The target was a bacterial HTH hxlR-type domain-containing protein.

Target sequence: MACPIARSLERVGEWWSMLILRDALRGTTRFDDFQAGLGIAPNMLSRRLKALVAAGLLEKRRYSDRPPRYEYVPTECGRDFRPVLQTLLAWGNRHFAPDGPRVRIVDTETGETAEPIVVDRRTGRPLSDPVFRTVYGRPAGQPQDGTA

Starting minibinder sequence: SEERRAILRRKQEVAEAFERGGDRINEYVDRNEGDPEAQRRAFREFFRLAEDFLRENDELTEELRRQ

Modelled complex:
């Protein structure tokens, strides 16, 4: 499947995968803490964590040798998912919360609800800026300025 | 403690209800393949289900923290 969105859904498209990754991004690292936070059954949690590690979103690290103890820590790929979660939450609150939002992202200095946007990492510009377009397939490789 | 175990058991029950709700939504979508109204309804129900889970689970997390 060539579609990048479909490839992303293969990695995070299960209900627990997004919540586990959310908790990992909030600092949860240990199996028992994931389980206590989510109430998820141990066999299911084990399978989901293994899948997230295999997908490259979490890394399993040994943090103690005697006895051996492990933690699950977001990779750079996993940390890059945080804005996806934030925008998904905001989008869901806007369109699918008829009784009002139950969970909000707030600025702790002002108390105001944050309104997330997606920006280009290179320039800091919002991707809503009309200079950005979605294109399909690999570019032909010709620069617009590649004349002589 | 007995209080902590009860809270953790309740969190598991809330998680199981969330899973059952998700399964029901997927079954509904499967039975109504190709119907755009069914897809929109499924999205609405999933976000409500997720909101209920987060609300109940967060309340239990706060209660657990006080133990």

All structures and outcomes described here were computed, and no binding was measured.

## Design 1

L8→I changed a helix 1 residue that rested against target A36, and L54→H a helix 2 residue that grazed target L19 and R22. Predicted binding was weaker than for the starting design. The binder could not be placed reliably, so any reason is tentative, but histidine may be too polar beside target L19.

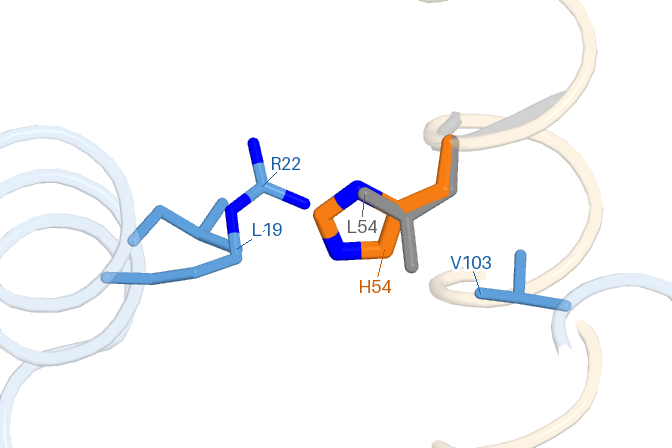
L54→H overlaid on the earlier pose near target L19, R22 and V103, with the old side chain gray, the new one orange and target residues blue. Each close-up shows one of several predicted models, with close polar atoms joined by dashes; a bond that most other predictions lack is treated as absent in the text.

## Design 2

F53→I, L54→I and R55→K altered consecutive helix 2 residues. F53 lay against target W16, L19 and L38, L54 was marginal, and R55 met the like-charged target R102. The calculation disfavored the set and gave no dependable pose. Isoleucine may have covered F53's hydrophobic patch poorly, while lysine kept the positive charge.

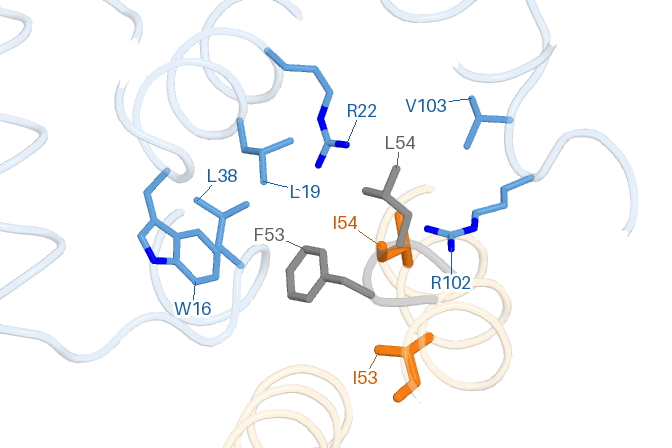
L54→I and F53→I with target W16, L19, R22, L38, R102 and V103.

## Design 3

E19→S replaced a hydrogen-bond partner of target W16, R48→G a residue skimming target P98, and R55→E the neighbor of target R102. The design scored below the start, with its placement uncertain. Serine's short reach and glycine's helix-weakening flexibility may have outweighed any benefit of reversing the charge.

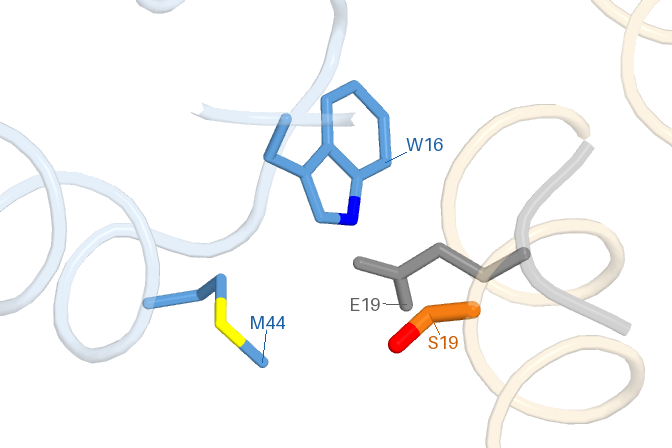
E19→S with target W16 and M44.

## Design 4

F18→N, D23→Y, R44→Y and N57→D came together. F18 had contacted target W15 and W16, R44 leaned on target F96, N57 hydrogen-bonded to the target G37 backbone, and D23 had no lasting contact. Predicted affinity was lower. No clear pose emerged, although losing an aromatic ring beside the target's tryptophans was a plausible cost.

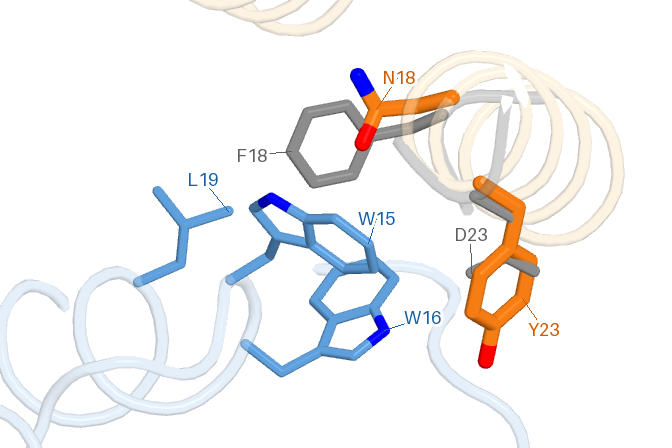
F18→N and D23→Y overlaid on the earlier pose near target W15, W16 and L19.

## Design 5

R31→E changed a helix 1 residue that made no regular contact, and F53→Y added a hydroxyl to the ring beside target W16, L19 and L38. The modelled interaction got stronger, and this design became the current lead. Y53 lay against target W15 and W16 and hydrogen-bonded to the target L38 backbone, while E31 stayed unengaged. Tyrosine probably helped by combining aromatic packing with a polar anchor, though it was not tested alone.

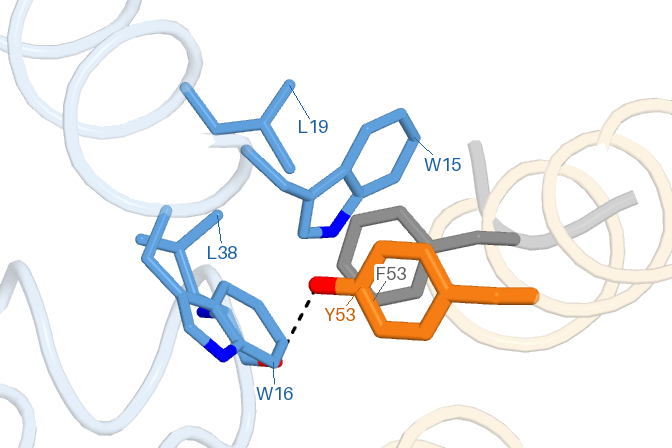
F53→Y with target W15, W16, L19 and L38.

## Design 6

L8→I again altered the contact with target A36, this time with F43→E, at a position that lacked steady contacts in the current lead. The pair scored below that lead and yielded no trustworthy pose. Isoleucine suits helices less well than leucine, and glutamate put a charge where the starting design had met target F96. Either could have contributed.

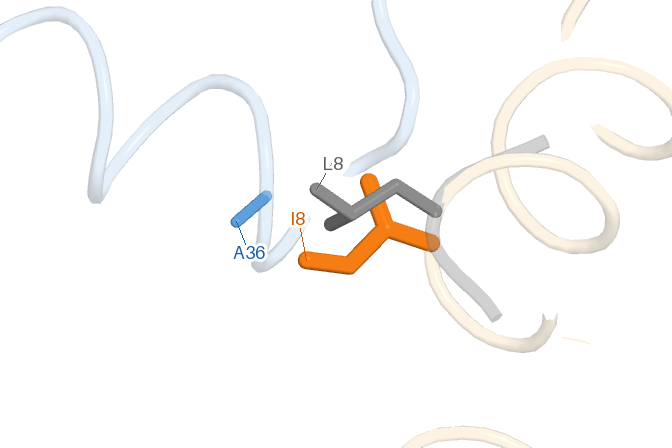
L8→I with target A36.

## Design 7

E19→I and N57→Y replaced the hydrogen-bond partners of target W16 and the target G37 backbone, while L54→W enlarged a residue then touching target W15. Predicted binding was much weaker. The binding mode was unresolved, but isoleucine cannot make glutamate's side-chain hydrogen bond, and the two bulky rings may have crowded the interface.

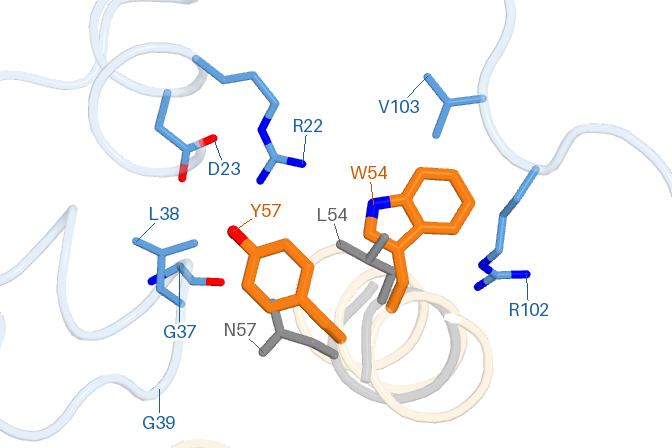
L54→W and N57→Y overlaid on the earlier pose near target R22, G37, L38, G39, R102 and V103.

## Design 8

Q12→L and R55→Y changed residues that only brushed target G39 and R102, respectively. This combination was disfavored by the calculation. The model did not settle on a pose, and the light original contacts did not explain the result.

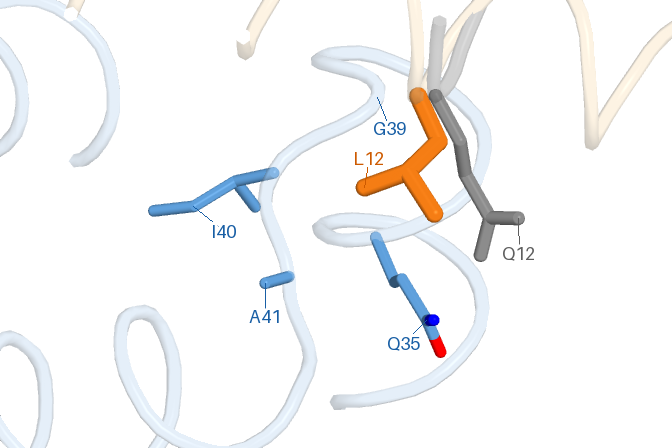
Q12→L with target Q35, G39, I40 and A41.

## Design 9

K11→V, Q12→Y, F18→V and N57→Y were combined. K11 had hydrogen-bonded to the backbone of target A36 and G37, and N57 to that of G37. Q12 grazed target G39, and F18 sat against target W15 and W16. Predicted affinity was far lower, and no reliable complex formed in the model. Losing backbone anchors and aromatic packing together was a likely cause.

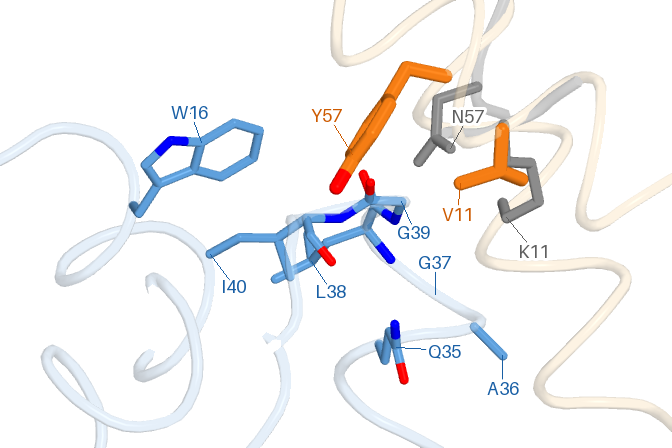
N57→Y and K11→V overlaid on the earlier pose near target W16 and Q35 through I40.

## Design 10

F47→W enlarged a helix 2 ring with no persistent contact in the current lead, and E51→Q neutralized a residue at the fringe of target F96 and P98. The calculation favored the pair, and both were carried forward. W47 nestled against target W91, G92 and F96, Q51 met target R102, and binder Y53 gained contact with target L19. The larger indole probably reached a hydrophobic surface that phenylalanine had held only loosely, although Q51 may share the credit.

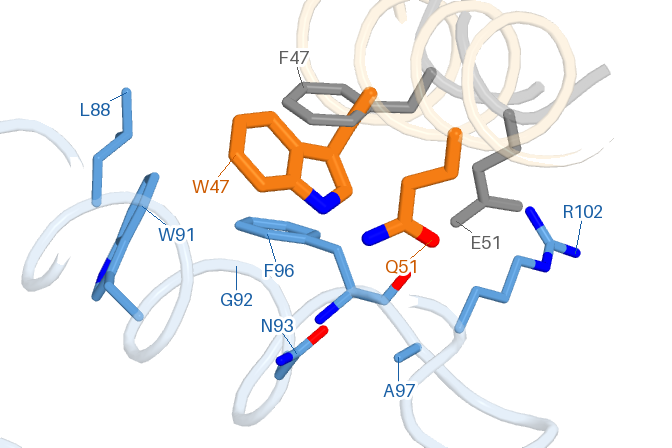
F47→W and E51→Q with target L88, W91, G92, N93, F96, A97 and R102.

## Design 11

A15→S changed a small residue tucked against target W16 and G39, and F43→R replaced a ring that now contacted target W91 and F96. The modelled interaction got much weaker. With the pose uncertain, the simplest inference was that these largely nonpolar sites tolerated a hydroxyl or a charge poorly.

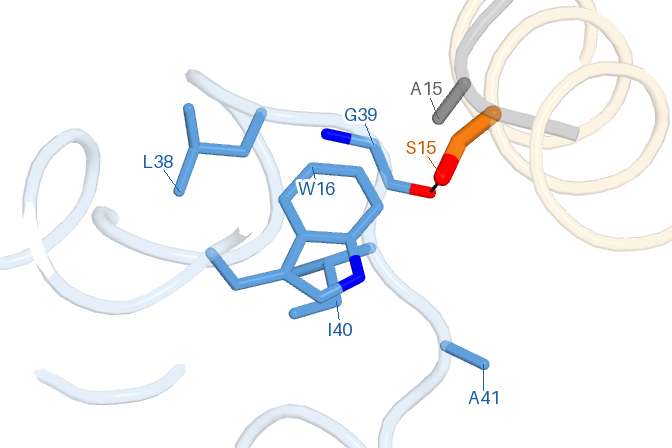
A15→S with target W16, L38, G39, I40 and A41.

## Design 12

F46→Y added a hydroxyl to a ring touching target W15. Y53→D replaced the residue that covered target W15, W16 and L19 and bonded to the target L38 backbone. The design scored far below the current lead and could not be positioned with confidence. Aspartate probably suited this hydrophobic patch badly, being short and charged, but its effect was not isolated.

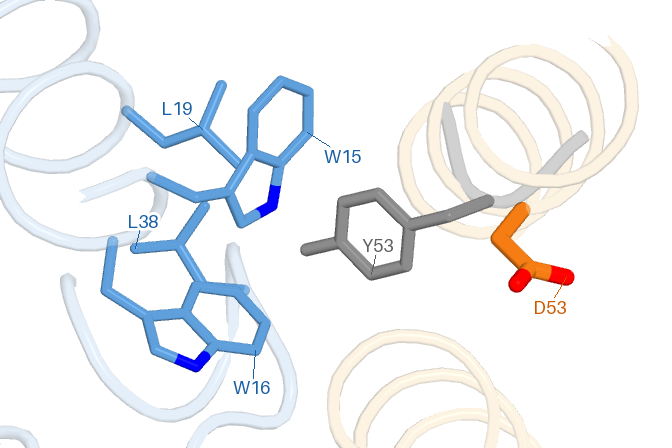
Y53→D overlaid on the earlier pose near target W15, W16, L19 and L38.

## Design 13

L8→A, R44→K, F46→Y and D52→N were made together. L8 had contacted target A36, R44 brushed target F96, F46 lay against target W15, and D52 formed a salt bridge with target R102. Predicted binding was weaker. A8, K44 and N52 held no consistent contacts, and Y46 only skimmed target W15. The lost charge pair and thinner packing probably added up.

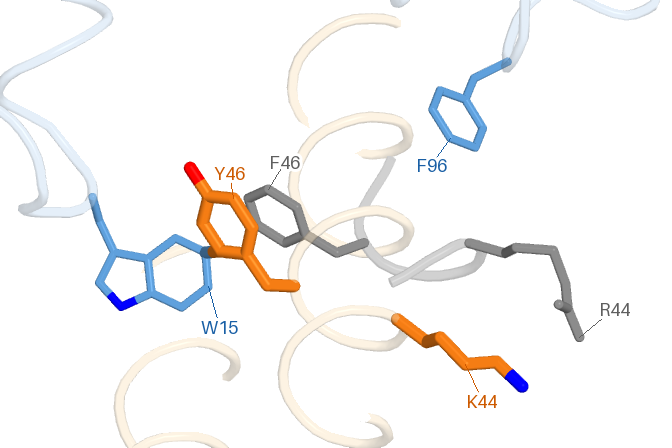
F46→Y and R44→K with target W15 and F96.

## Design 14

K11→L replaced the hydrogen-bond donor to the backbone of target A36 and G37, and F43→W enlarged the ring beside target W91 and F96. Predicted affinity fell below that of the current lead. L11 merely grazed target A36 through G39 and W43 was disengaged, although binder F18 gained contact with target W16. Leucine could not replace lysine's hydrogen bonds, and tryptophan may have been too bulky at position 43.

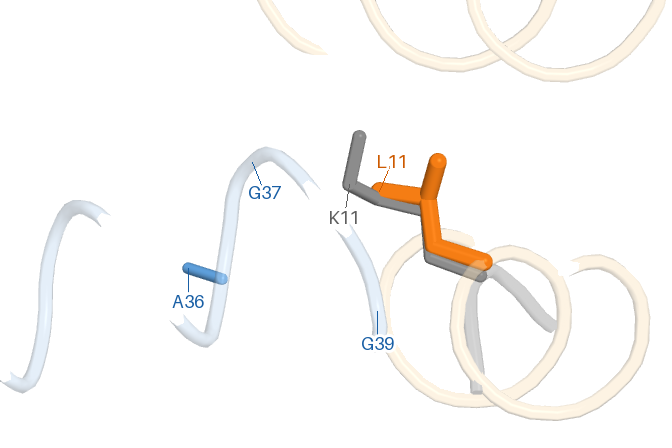
K11→L with target A36, G37 and G39.

## Design 15

N26→L and Q39→E changed residues without regular target contacts, while R55→Y removed a positive charge near target R102. The design scored above the current lead and replaced it. The binder moved on the target: L26 met target E10 and R11, E39 lightly touched target A2, R7 and E10, and Y55 lay against target R102. Binder F18 gained target V12 and W16, and binder W47 gained target W15. Broader packing and less repulsion may both have helped. R55→Y had also appeared in the disfavored design 8, so its value may depend on its neighbors.

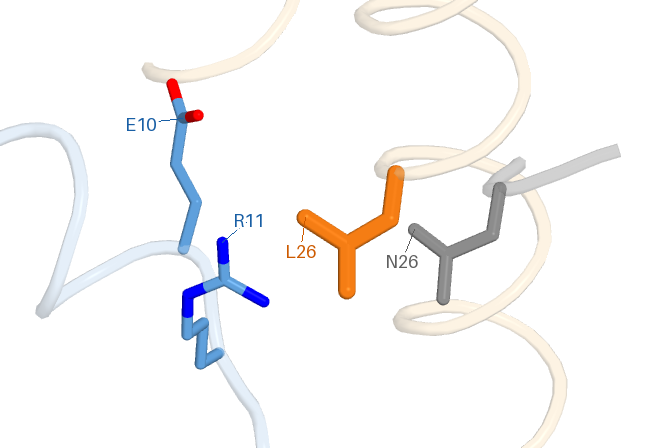
N26→L with target E10 and R11.

## Design 16

L8→K put a charge at the contact with target A36, and E39→L removed one from the edge of target A2, R7 and E10. The calculation strongly disfavored the pair and left the pose undetermined. Lysine may have suited the small nonpolar site poorly, and leucine could not make glutamate's polar interactions.

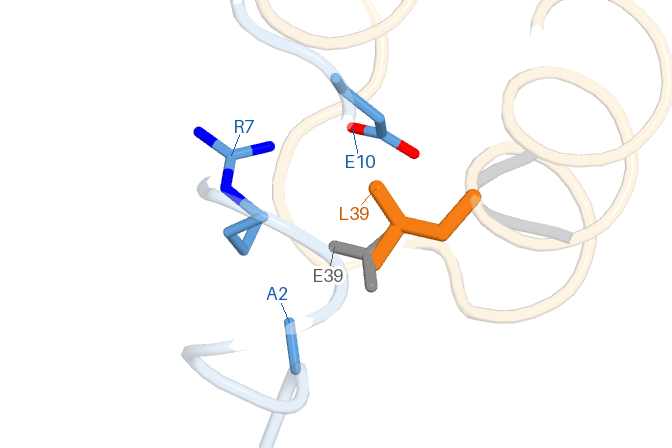
E39→L overlaid on the earlier pose near target A2, R7 and E10.

## Design 17

D52→P and E56→A replaced acids near target R102, with which D52 had formed a salt bridge and E56 a glancing contact. The modelled interaction got weaker. Neither new residue engaged the target, and the binder shifted, separating its F18, E19 and L26 from target V12, W16 and R11, respectively. Besides the loss of charge, proline probably distorted helix 2.

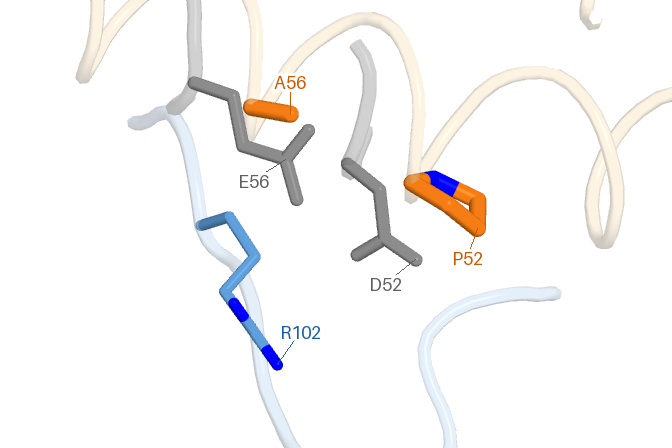
D52→P and E56→A with target R102.

## Design 18

V29→A, F43→I, L54→M and E56→D were combined. V29 had grazed target R7 and E10, F43 contacted target L9, E10, W91 and F96, L54 met target V103, and E56 brushed target R102. Predicted binding was stronger, and all four were kept.

A29 just reached target E10, I43 lay against target A6, E10 and F96, M54 spanned target L19 and V103, and D56 formed a salt bridge with target R102. Binder W47 gained target L9, while binder L26 lost target R11. The new charge pair and flexible methionine plausibly helped, and the smaller I43 may have made room for W47, but no substitution was isolated.

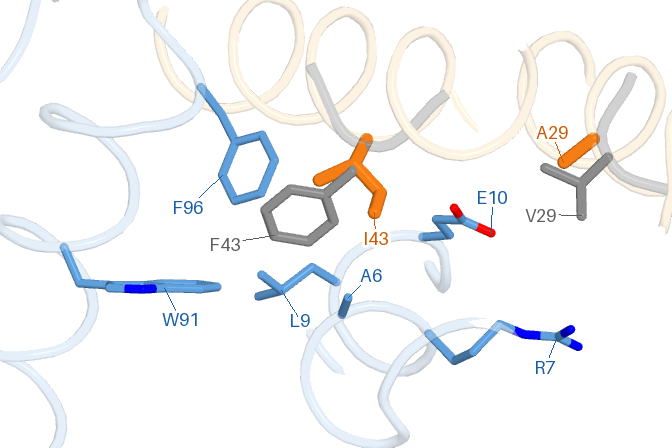
F43→I and V29→A with target A6, R7, L9, E10, W91 and F96.

## What the predictions favor

Design 18 was the best overall, combining the substitutions of designs 5, 10, 15 and 18. It scored far above the start, with a confidently modelled interface.

Final sequence: SEERRAILRRKQEVAEAFERGGDRILEYADENEGDPEAERRAIREFWRLAQDYMYDNDELTEELRRQ

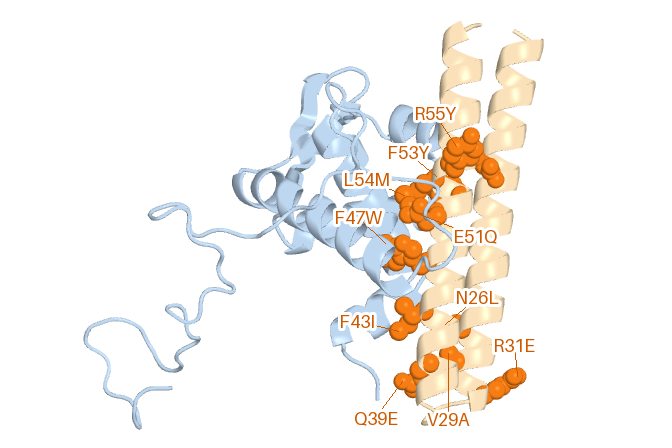
The final complex, with the target pale blue, the binder pale orange and side chains that differ from the start as orange spheres.

The predictions favored an aromatic core, with binder F18, F46 and Y53 around target W15 and W16. Binder W47 lay against target L9, W15, L88, L89, G92 and F96 and hydrogen-bonded to target N93. Nonpolar side chains of suitable size completed the packing: a small A15, leucine at 8, a compact I43 and a flexible M54.

Polar anchors surrounded this core. Binder K11, N57 and Y53 bonded to the backbone of target G37 and L38, E19 to target W16, E39 to the target A2 backbone, and Q51 to target N93 and the backbone of target R102 and V103. The target R102 side chain was best matched by the acids D52 and D56, with a neutral Y55 alongside.

Disfavored designs removed the rings at binder positions 18 or 53, replaced hydrogen-bonding residues at 11, 19 or 57, put charge at 8 or 43, added hydroxyls at 15 or 46, placed tryptophan at 43 or 54, or introduced glycine or proline into helix 2. Because every design combined substitutions, these are inferred patterns to avoid rather than isolated effects.